# Reading an Interface on AdhR, Replacement by Replacement

## The target and its site

The target is AdhR, an HTH-type transcriptional regulator from Veillonella; the chain used here may be one domain of it. Regulators of this type bind DNA through a helix-turn-helix motif.

Target sequence: MKIGEFSKLVGLSISTLRYYEDQGFLHIERQNGIRNYHAEDIGFVQFIKRLKDMGMPLANIKRYADLRYAGGHTVRERMRLLQDHYQFIENGIKQLEGYKNNLEDKLELYEKVIGKESRE

The binder is a minibinder of 66 residues, built from three helices with short loops at both ends.

Starting binder: SELSEKEAEEMFRMFFRLLRRLRKAEARSSGALKKKVRKLREAVADLMGDFMKASSGNSSEAWMKF

Computed backbone of the complex, before any changes:
């Protein structure tokens, strides 16, 4: 199918689809010089969007795509890329929770000081 | 070139743990942080949904698509 129909089908703009191809995330066949999207492109395009929305760095998305197009023998290496990104997200959550807890501790301390001054 | 059912299940368990943690973090957050955590949680949930659809009756083949 042509890019216009494919764009509507996957819910991504034509400019986004061109960008994904330019970055090497997608390898799209040409037929008579025109992009020709196939059924298997639907799932993978949406998967690339998931990786971007999860904050995966562009270099890692490119690496993932290179492995995917290399064939099924790379599936364990692709799994490791997802596991690594899972750990990155997990560490990020822990850090933000730590910052929030530190701020809450300071606010509790400040409230105790205000409370003592008001009871005079 | 195929993942075992055990390996596929381990990946699903990993993402389920992440979803639970993101739901908890989202409930405890507000404002711009809440919106960022929600977007991340939705992306993880969507990814798992993609794999569940593709793996109807054959989890190892789902990874061949992605």
């Amino acid at each position: 199918m042509k890019i216009g129909e494919f764009s509507k089908l996957v819910g991504l703009s034509i400019s986004t689809l061109r960008y994904y191809e330019d970055q090497g995330f997608l390898h799209i066949e040409r037929q008579n010089g025109i992009r020709n999207y196939h059924a298997e492109d639907i799932g993978f395009v949406q998967f690339i969007k998931r990786l971007k929305d999860m904050g995966m760095p562009l270099a890692n998305i490119k690496r993932y795509a290179d492995l995917r197009y290399a064939g099924g023998h790379t599936v364990r290496e692709r799994m490791r890329l997802l596991q690594d990104h899972y750990q990155f997200i997990e560490n990020g959550i822990k850090q933000l929770e730590g910052y929030k807890n530190n701020l809450e501790d300071k606010l509790e301390l400040y409230e105790k000081v205000i409370g003592k001054e008001s009871r005079e | 070139s195929e993942l075992s059912e055990k390996e596929a299940e381990e990946m699903f368990r990993m993402f389920f743990r992440l979803l639970r943690r993101l739901r908890k973090a989202e409930a405890r957050s507000s404002g711009a942080l809440k919106k960022k955590v929600r977007k991340l949680r939705e992306a993880v949930a969507d990814l798992m949904g993609d794999f569940m659809k593709a793996s109807s009756g054959n989890s190892s083949e789902a990874w061949m698509k992605f």

The site lies on target helices. Its apolar part includes F44, F47, L51, M54, V75, M79, L82, Y86, I89, I93 and L96. Charge surrounds that surface: R50, R76, R78, K94 and K100 are basic, while D53, E90 and E97 are acidic. A binder must therefore match both grease and charge.

The structures are computed, and so is every verdict on binding, which rests on how a structure prediction model judged the interface; nothing was measured. Each step below is compared with the incumbent, the best design so far.

## Helix 1 beside R76

The first step made two replacements on binder helix 1, E7K + M11L. In the starting design, E7 formed a salt bridge with target R76, and M11 packed against M79, L82 and Q83. The pair was predicted to be deleterious, so the incumbent stayed. K7 now sat near R76 with the same charge, though it touched M79, and L11 kept only L82. Repulsion at R76 is a likely contributor, but the two replacements were not separated.

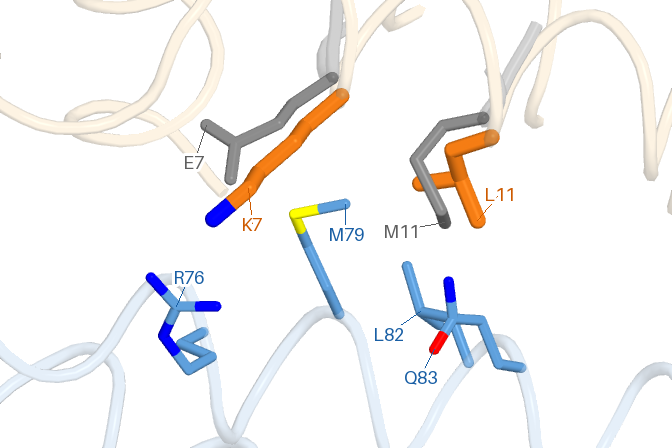
Close-up of E7K + M11L, with the old side chains in gray, the new ones in orange and target residues R76, M79, L82 and Q83 in blue. Here and below, any dashes link polar atoms that lie close in one sampled model; the discussion ignores those that don't recur across predictions.

## Helix 2 and the C-terminal loop

Next came A43L, on binder helix 2, where the small A43 packed against target D53. This replacement was predicted to be strongly deleterious, and the incumbent was kept. The modelled L43 had no reliable placement against the target. Leucine is much bulkier than alanine, so the likely problem is a lack of room.

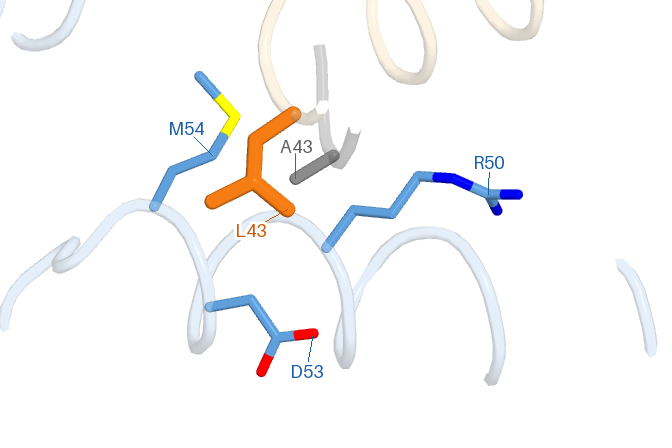
Close-up of A43L beside target residues R50, D53 and M54.

The following step combined K39I + F66Y. K39, on helix 2, packed against D53; F66, in the C-terminal loop, packed against G43 and F47, while its backbone hydrogen-bonded to Y64 and R78. Together they were predicted to be beneficial, and the double variant became the incumbent. I39 still packed on D53, and Y66 kept F47 and both backbone bonds but gave up G43. Elsewhere, A43 gained R50 while D46 lost its salt bridge with R50. Such mixed changes do not explain the gain.

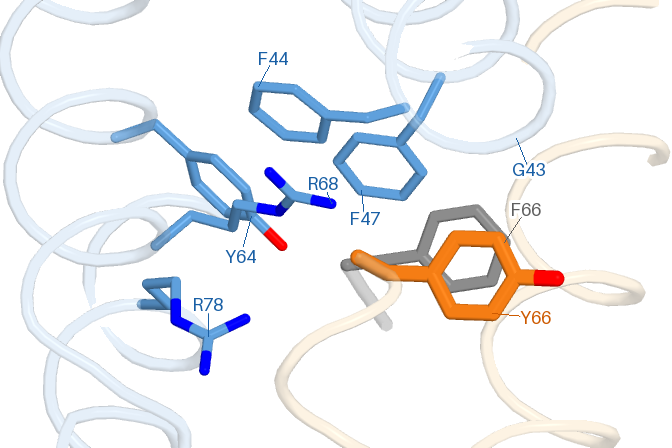
Close-up of F66Y with target residues G43, F44, F47, Y64, R68 and R78.

## Helix 1 and helix 3 around M79

E7Q + M11P returned to helix 1, where E7 still paired with R76 and M11 still packed on M79, L82 and Q83. The prediction was strongly deleterious, leaving the incumbent in place. Q7 made only marginal contact with R76 and M79, and P11 retained M79 alone. The pair removed a charge facing an arginine and put a proline, which fits poorly inside helices, into helix 1; either could have contributed.

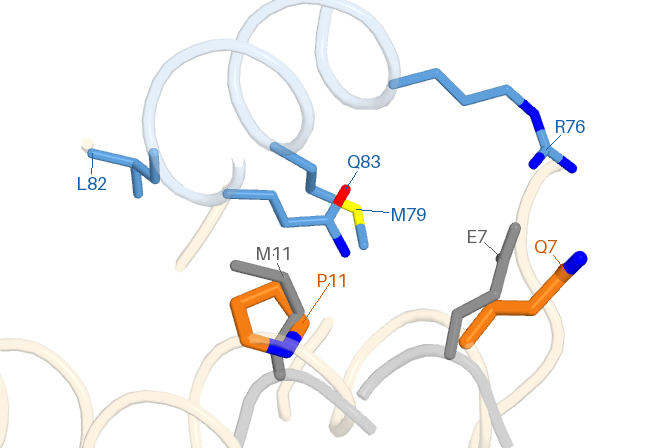
Close-up of E7Q + M11P with target residues R76, M79, L82 and Q83.

S1N + W63F came next. S1, in the N-terminal loop, packed on H73; W63, on helix 3, packed on V75 and hydrogen-bonded through its backbone to R78. This step was predicted to be neutral, and the incumbent did not change. N1 still met H73. F63 kept the backbone bond and packed on M79 instead of V75, while neighboring M64 picked up V75. One aromatic side chain had replaced another, which may be why little was lost.

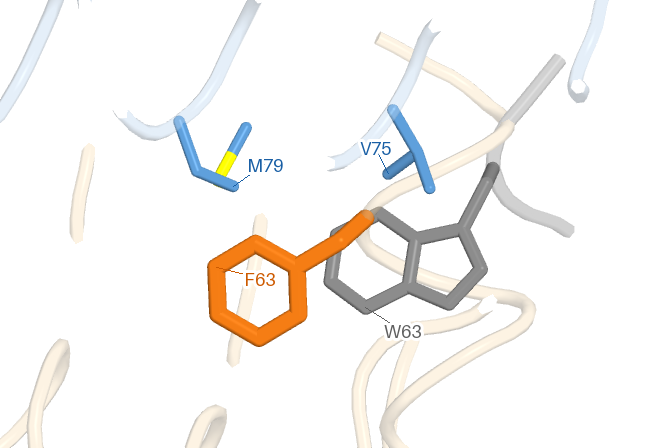
Close-up of W63F near target residues V75 and M79, with the old binder laid onto the new pose.

## The K100 end and the N-terminal loop

R28D + L40I paired the far end of helix 1 with helix 2. R28 sat close to K100, a like charge, and L40 packed on M54 and I89. The combination was predicted to be beneficial and was carried forward as the new incumbent. D28 formed a salt bridge with K100, while I40 kept both of its contacts. Turning repulsion into attraction at K100 is a plausible reason, although L40I was never tried alone.

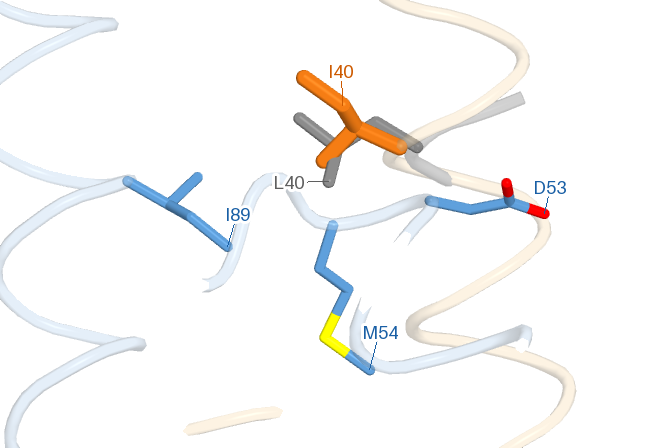
Close-up of L40I with target residues D53, M54 and I89.

L3P was made alone, in the N-terminal loop, where L3 packed against V75, R76 and M79. It too was predicted to be beneficial, and it joined the incumbent. P3 touched the same three residues. M11 exchanged M79 for L82, and L33 on helix 2 gained L96, but these small shifts do not account for the improvement. What can be said is that one apolar side chain took over from another.

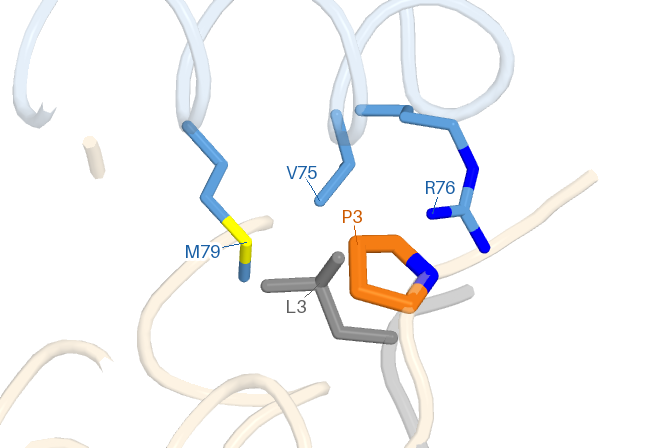
Close-up of L3P with target residues V75, R76 and M79.

A27S concerned a helix 1 residue with no steady contact to the target. The step was predicted to be neutral, so the incumbent remained. S27 had no steady contact either. With both side chains small and away from the target, little effect would be expected.

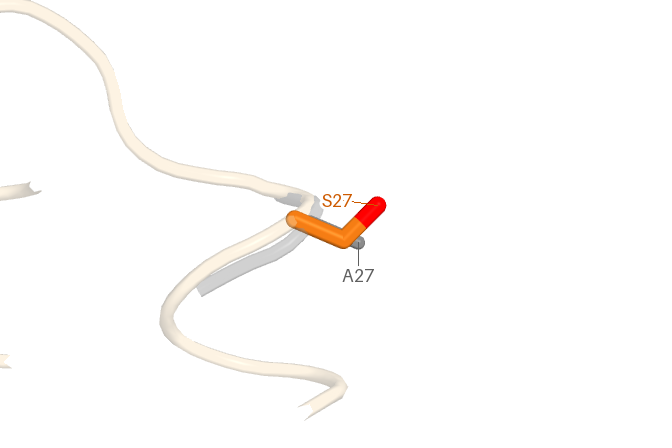
Close-up of A27S, where no target residue lies close enough to be drawn.

## The binder's two ends and the acidic patch

S1N + Y66Q changed both loops at once. The backbone of S1 hydrogen-bonded to R76; Y66 packed on G43 and F47, with backbone bonds to Y64 and R78. This was predicted to be strongly deleterious, and the incumbent held. N1 kept its bond and added H73. Q66 kept F47 and its backbone bonds but lost G43. Losing the aromatic ring is a likely factor, since S1N had appeared earlier in a pair predicted to be neutral, though Y66Q was not tested alone.

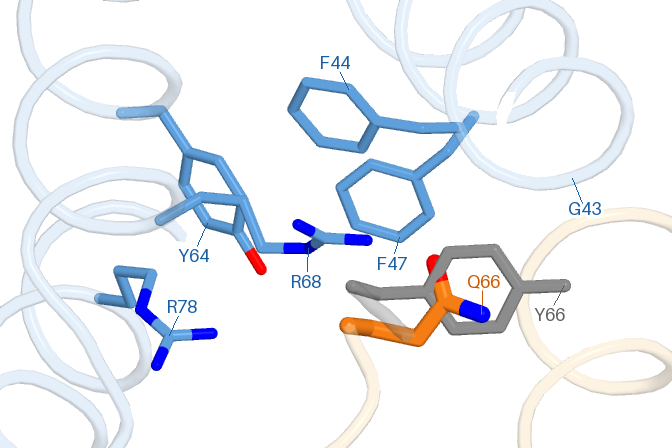
Close-up of Y66Q with target residues G43, F44, F47, Y64, R68 and R78.

In the next step, R21N, the helix 1 arginine being replaced formed salt bridges with E90 and E97 and packed on I93. The change was nevertheless predicted to be neutral, and the incumbent was retained. N21 kept only a hydrogen bond to E90, while nearby L18 gained contact with E90. That remaining polar contact may have been enough, but the contacts alone would have suggested a loss.

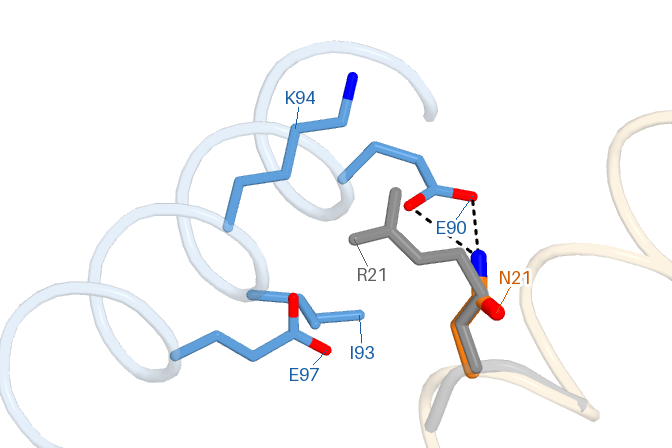
Close-up of R21N with target residues E90, I93, K94 and E97.

P3E + L22K put charge at two apolar positions. P3 packed on V75, R76 and M79, and L22, on helix 1, packed on I93. The prediction was strongly deleterious, and the incumbent was unchanged. Neither new side chain had a reliable modelled placement. Charged groups sit poorly against apolar neighbors such as V75, M79 and I93, which probably mattered, but the step cannot divide the blame.

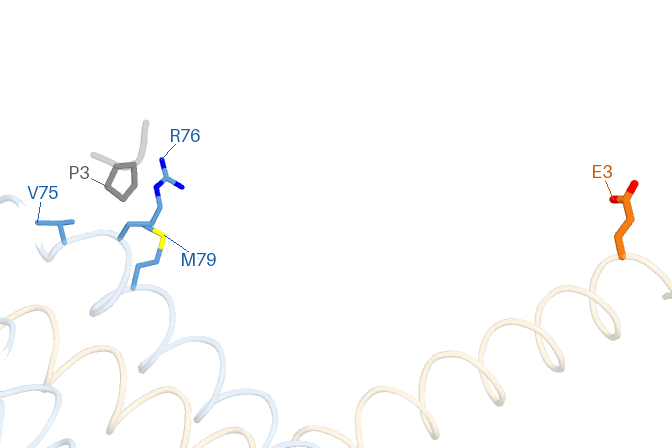
Close-up of P3E near target residues V75, R76 and M79, with the variant laid onto the earlier design's pose.

## Along helix 1 and the loop before it

F15L + D28S altered two helix 1 residues. F15 packed on L82 and Y86, and D28 held its salt bridge with K100. Together they were predicted to be strongly deleterious, and the incumbent stood. L15 had no steady target contact, and S28 was left with only a faint contact to K100. The pair gave up an aromatic ring and a favorable charge, either of which could plausibly have hurt.

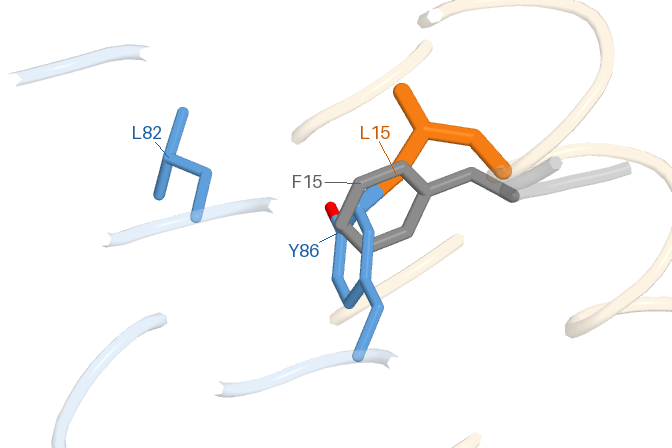
Close-up of F15L with target residues L82 and Y86.

E2L followed, in the N-terminal loop, where E2 made only slight contact with R76. By itself it was predicted to be deleterious, so it was not carried forward. L2 gained a backbone hydrogen bond to R76, yet P3 lost R76, L33 lost L96 and W63 lost M79. Removing a negative charge near an arginine is a likely reason.

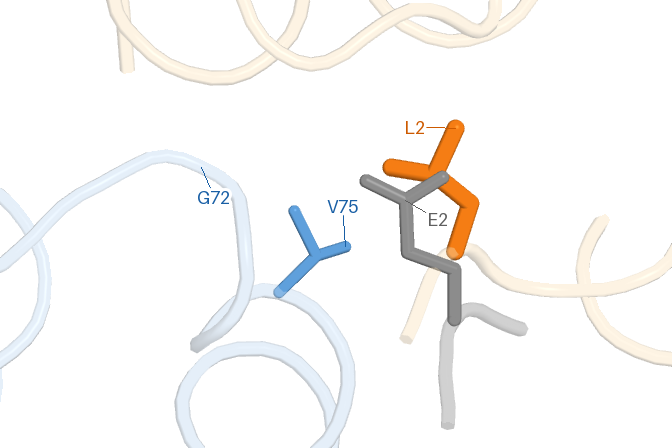
Close-up of E2L with target residues G72 and V75.

M11L + W63L replaced two apolar residues with leucine. M11 packed on L82 and Q83; W63 packed on V75, M79 and L82, with its backbone bonded to R78. The pair was predicted to be neutral, leaving the incumbent as it was. L11 touched M79 as well as L82 and Q83, and L63 kept M79 and the backbone bond. Both positions stayed apolar, which may explain the small effect.

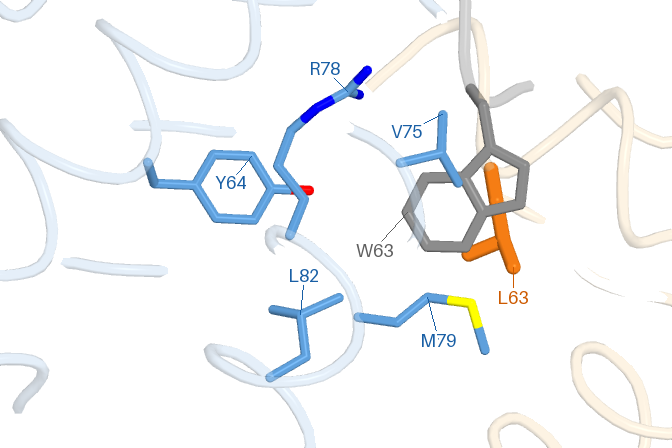
Close-up of W63L with target residues Y64, V75, R78, M79 and L82.

E2R + L18M revisited the N-terminal loop together with helix 1. E2 had its slight contact with R76, and L18 packed on Y86 and I89. The step was predicted to be strongly deleterious, and the incumbent survived it. Neither R2 nor M18 had a steady target contact, and F15 lost both L82 and Y86. A positive charge introduced near R76 may have contributed, but L18M was not isolated.

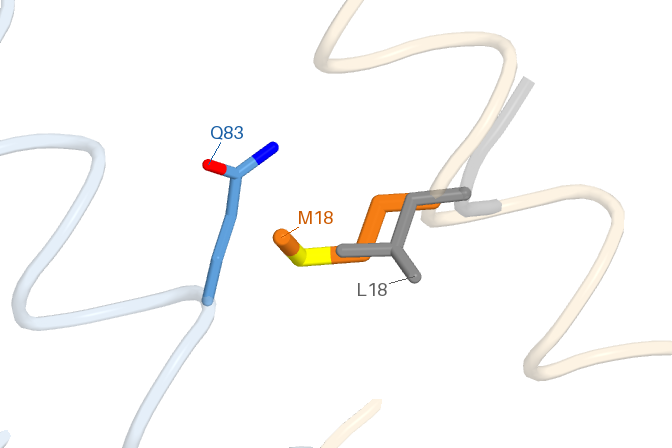
Close-up of L18M near target residue Q83, with the old binder laid onto the new pose.

## Helix 2 and helix 3 revisited

I39N + W63M joined the D53 contact to the helix 3 anchor. I39 packed on D53, and W63 held V75, M79, L82 and its backbone bond to R78. This pair was predicted to be deleterious, and the incumbent was kept. N39 just grazed D53; M63 kept everything except L82. The exchange of an apolar side chain for a polar one at position 39 may have counted, although W63M came with it.

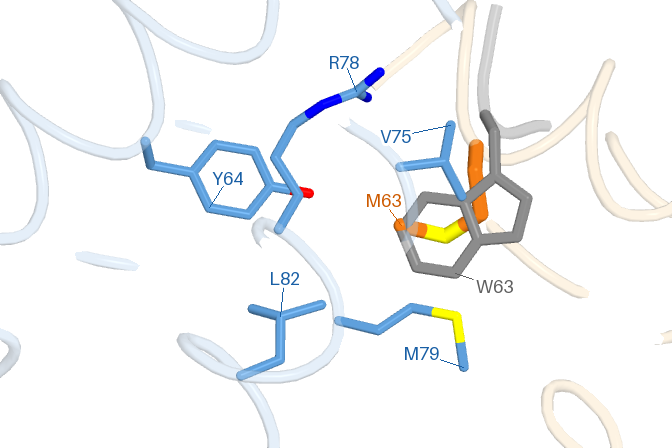
Close-up of W63M with target residues Y64, V75, R78, M79 and L82.

D46N addressed helix 2, where D46 both packed against R50 and formed a salt bridge with it. The replacement was predicted to be neutral, and the incumbent did not move. N46 lost the salt bridge but still packed on R50. D50 continued to offer R50 a salt bridge, which may have softened the loss.

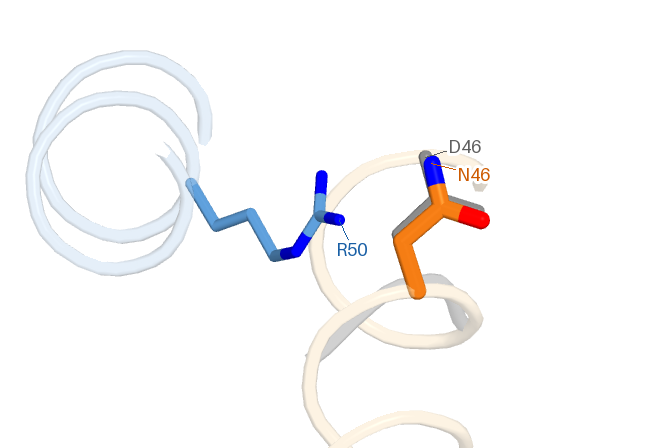
Close-up of D46N with target residue R50.

## The best design and what this target wants

The overall best is the incumbent that emerged from L3P. Relative to the starting binder it carries L3P, R28D, K39I, L40I and F66Y, and its interface is predicted to be far better.

Best binder: SEPSEKEAEEMFRMFFRLLRRLRKAEADSSGALKKKVRIIREAVADLMGDFMKASSGNSSEAWMKY

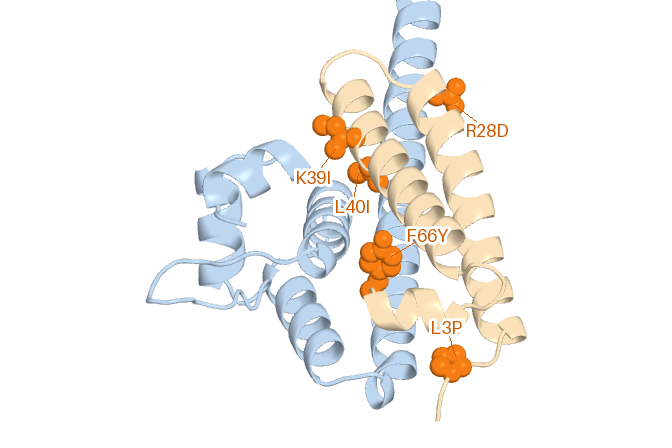
The whole final complex, with the target in pale blue, the binder in pale orange and the side chains that differ from the start as orange spheres.

The predictions favor an apolar face along helix 1. They support keeping F15 against L82 and Y86, L18 against Y86 and I89, and L22 against I93, though each was replaced only alongside another residue. Position 11 appears to accept methionine or leucine, whereas proline there belonged to a strongly deleterious pair.

Around that face, charge should complement the target. Acidic residues at 2 and 7 suit the surroundings of R76: E2L alone was predicted to be deleterious, as were the pairs containing E2R, E7K and E7Q. An acid at 28 suits K100, on evidence from pairs. Not every salt bridge seems essential, however, since R21N and D46N were each predicted to be neutral alone.

On helix 2, position 43 should stay small. Isoleucine is favored at 39 and 40, with the caveat that both arrived in pairs. In the loops, proline at 3 has support as a single replacement, and an aromatic residue at 66, preferably tyrosine, suits the F47 region. Position 63 looks more forgiving: phenylalanine and leucine both appeared in neutral pairs, and its backbone bond to R78 persisted throughout. The things to avoid are bulk at 43, positive charge facing R76 or K100, and charged side chains in place of the apolar ones at 3 and 22.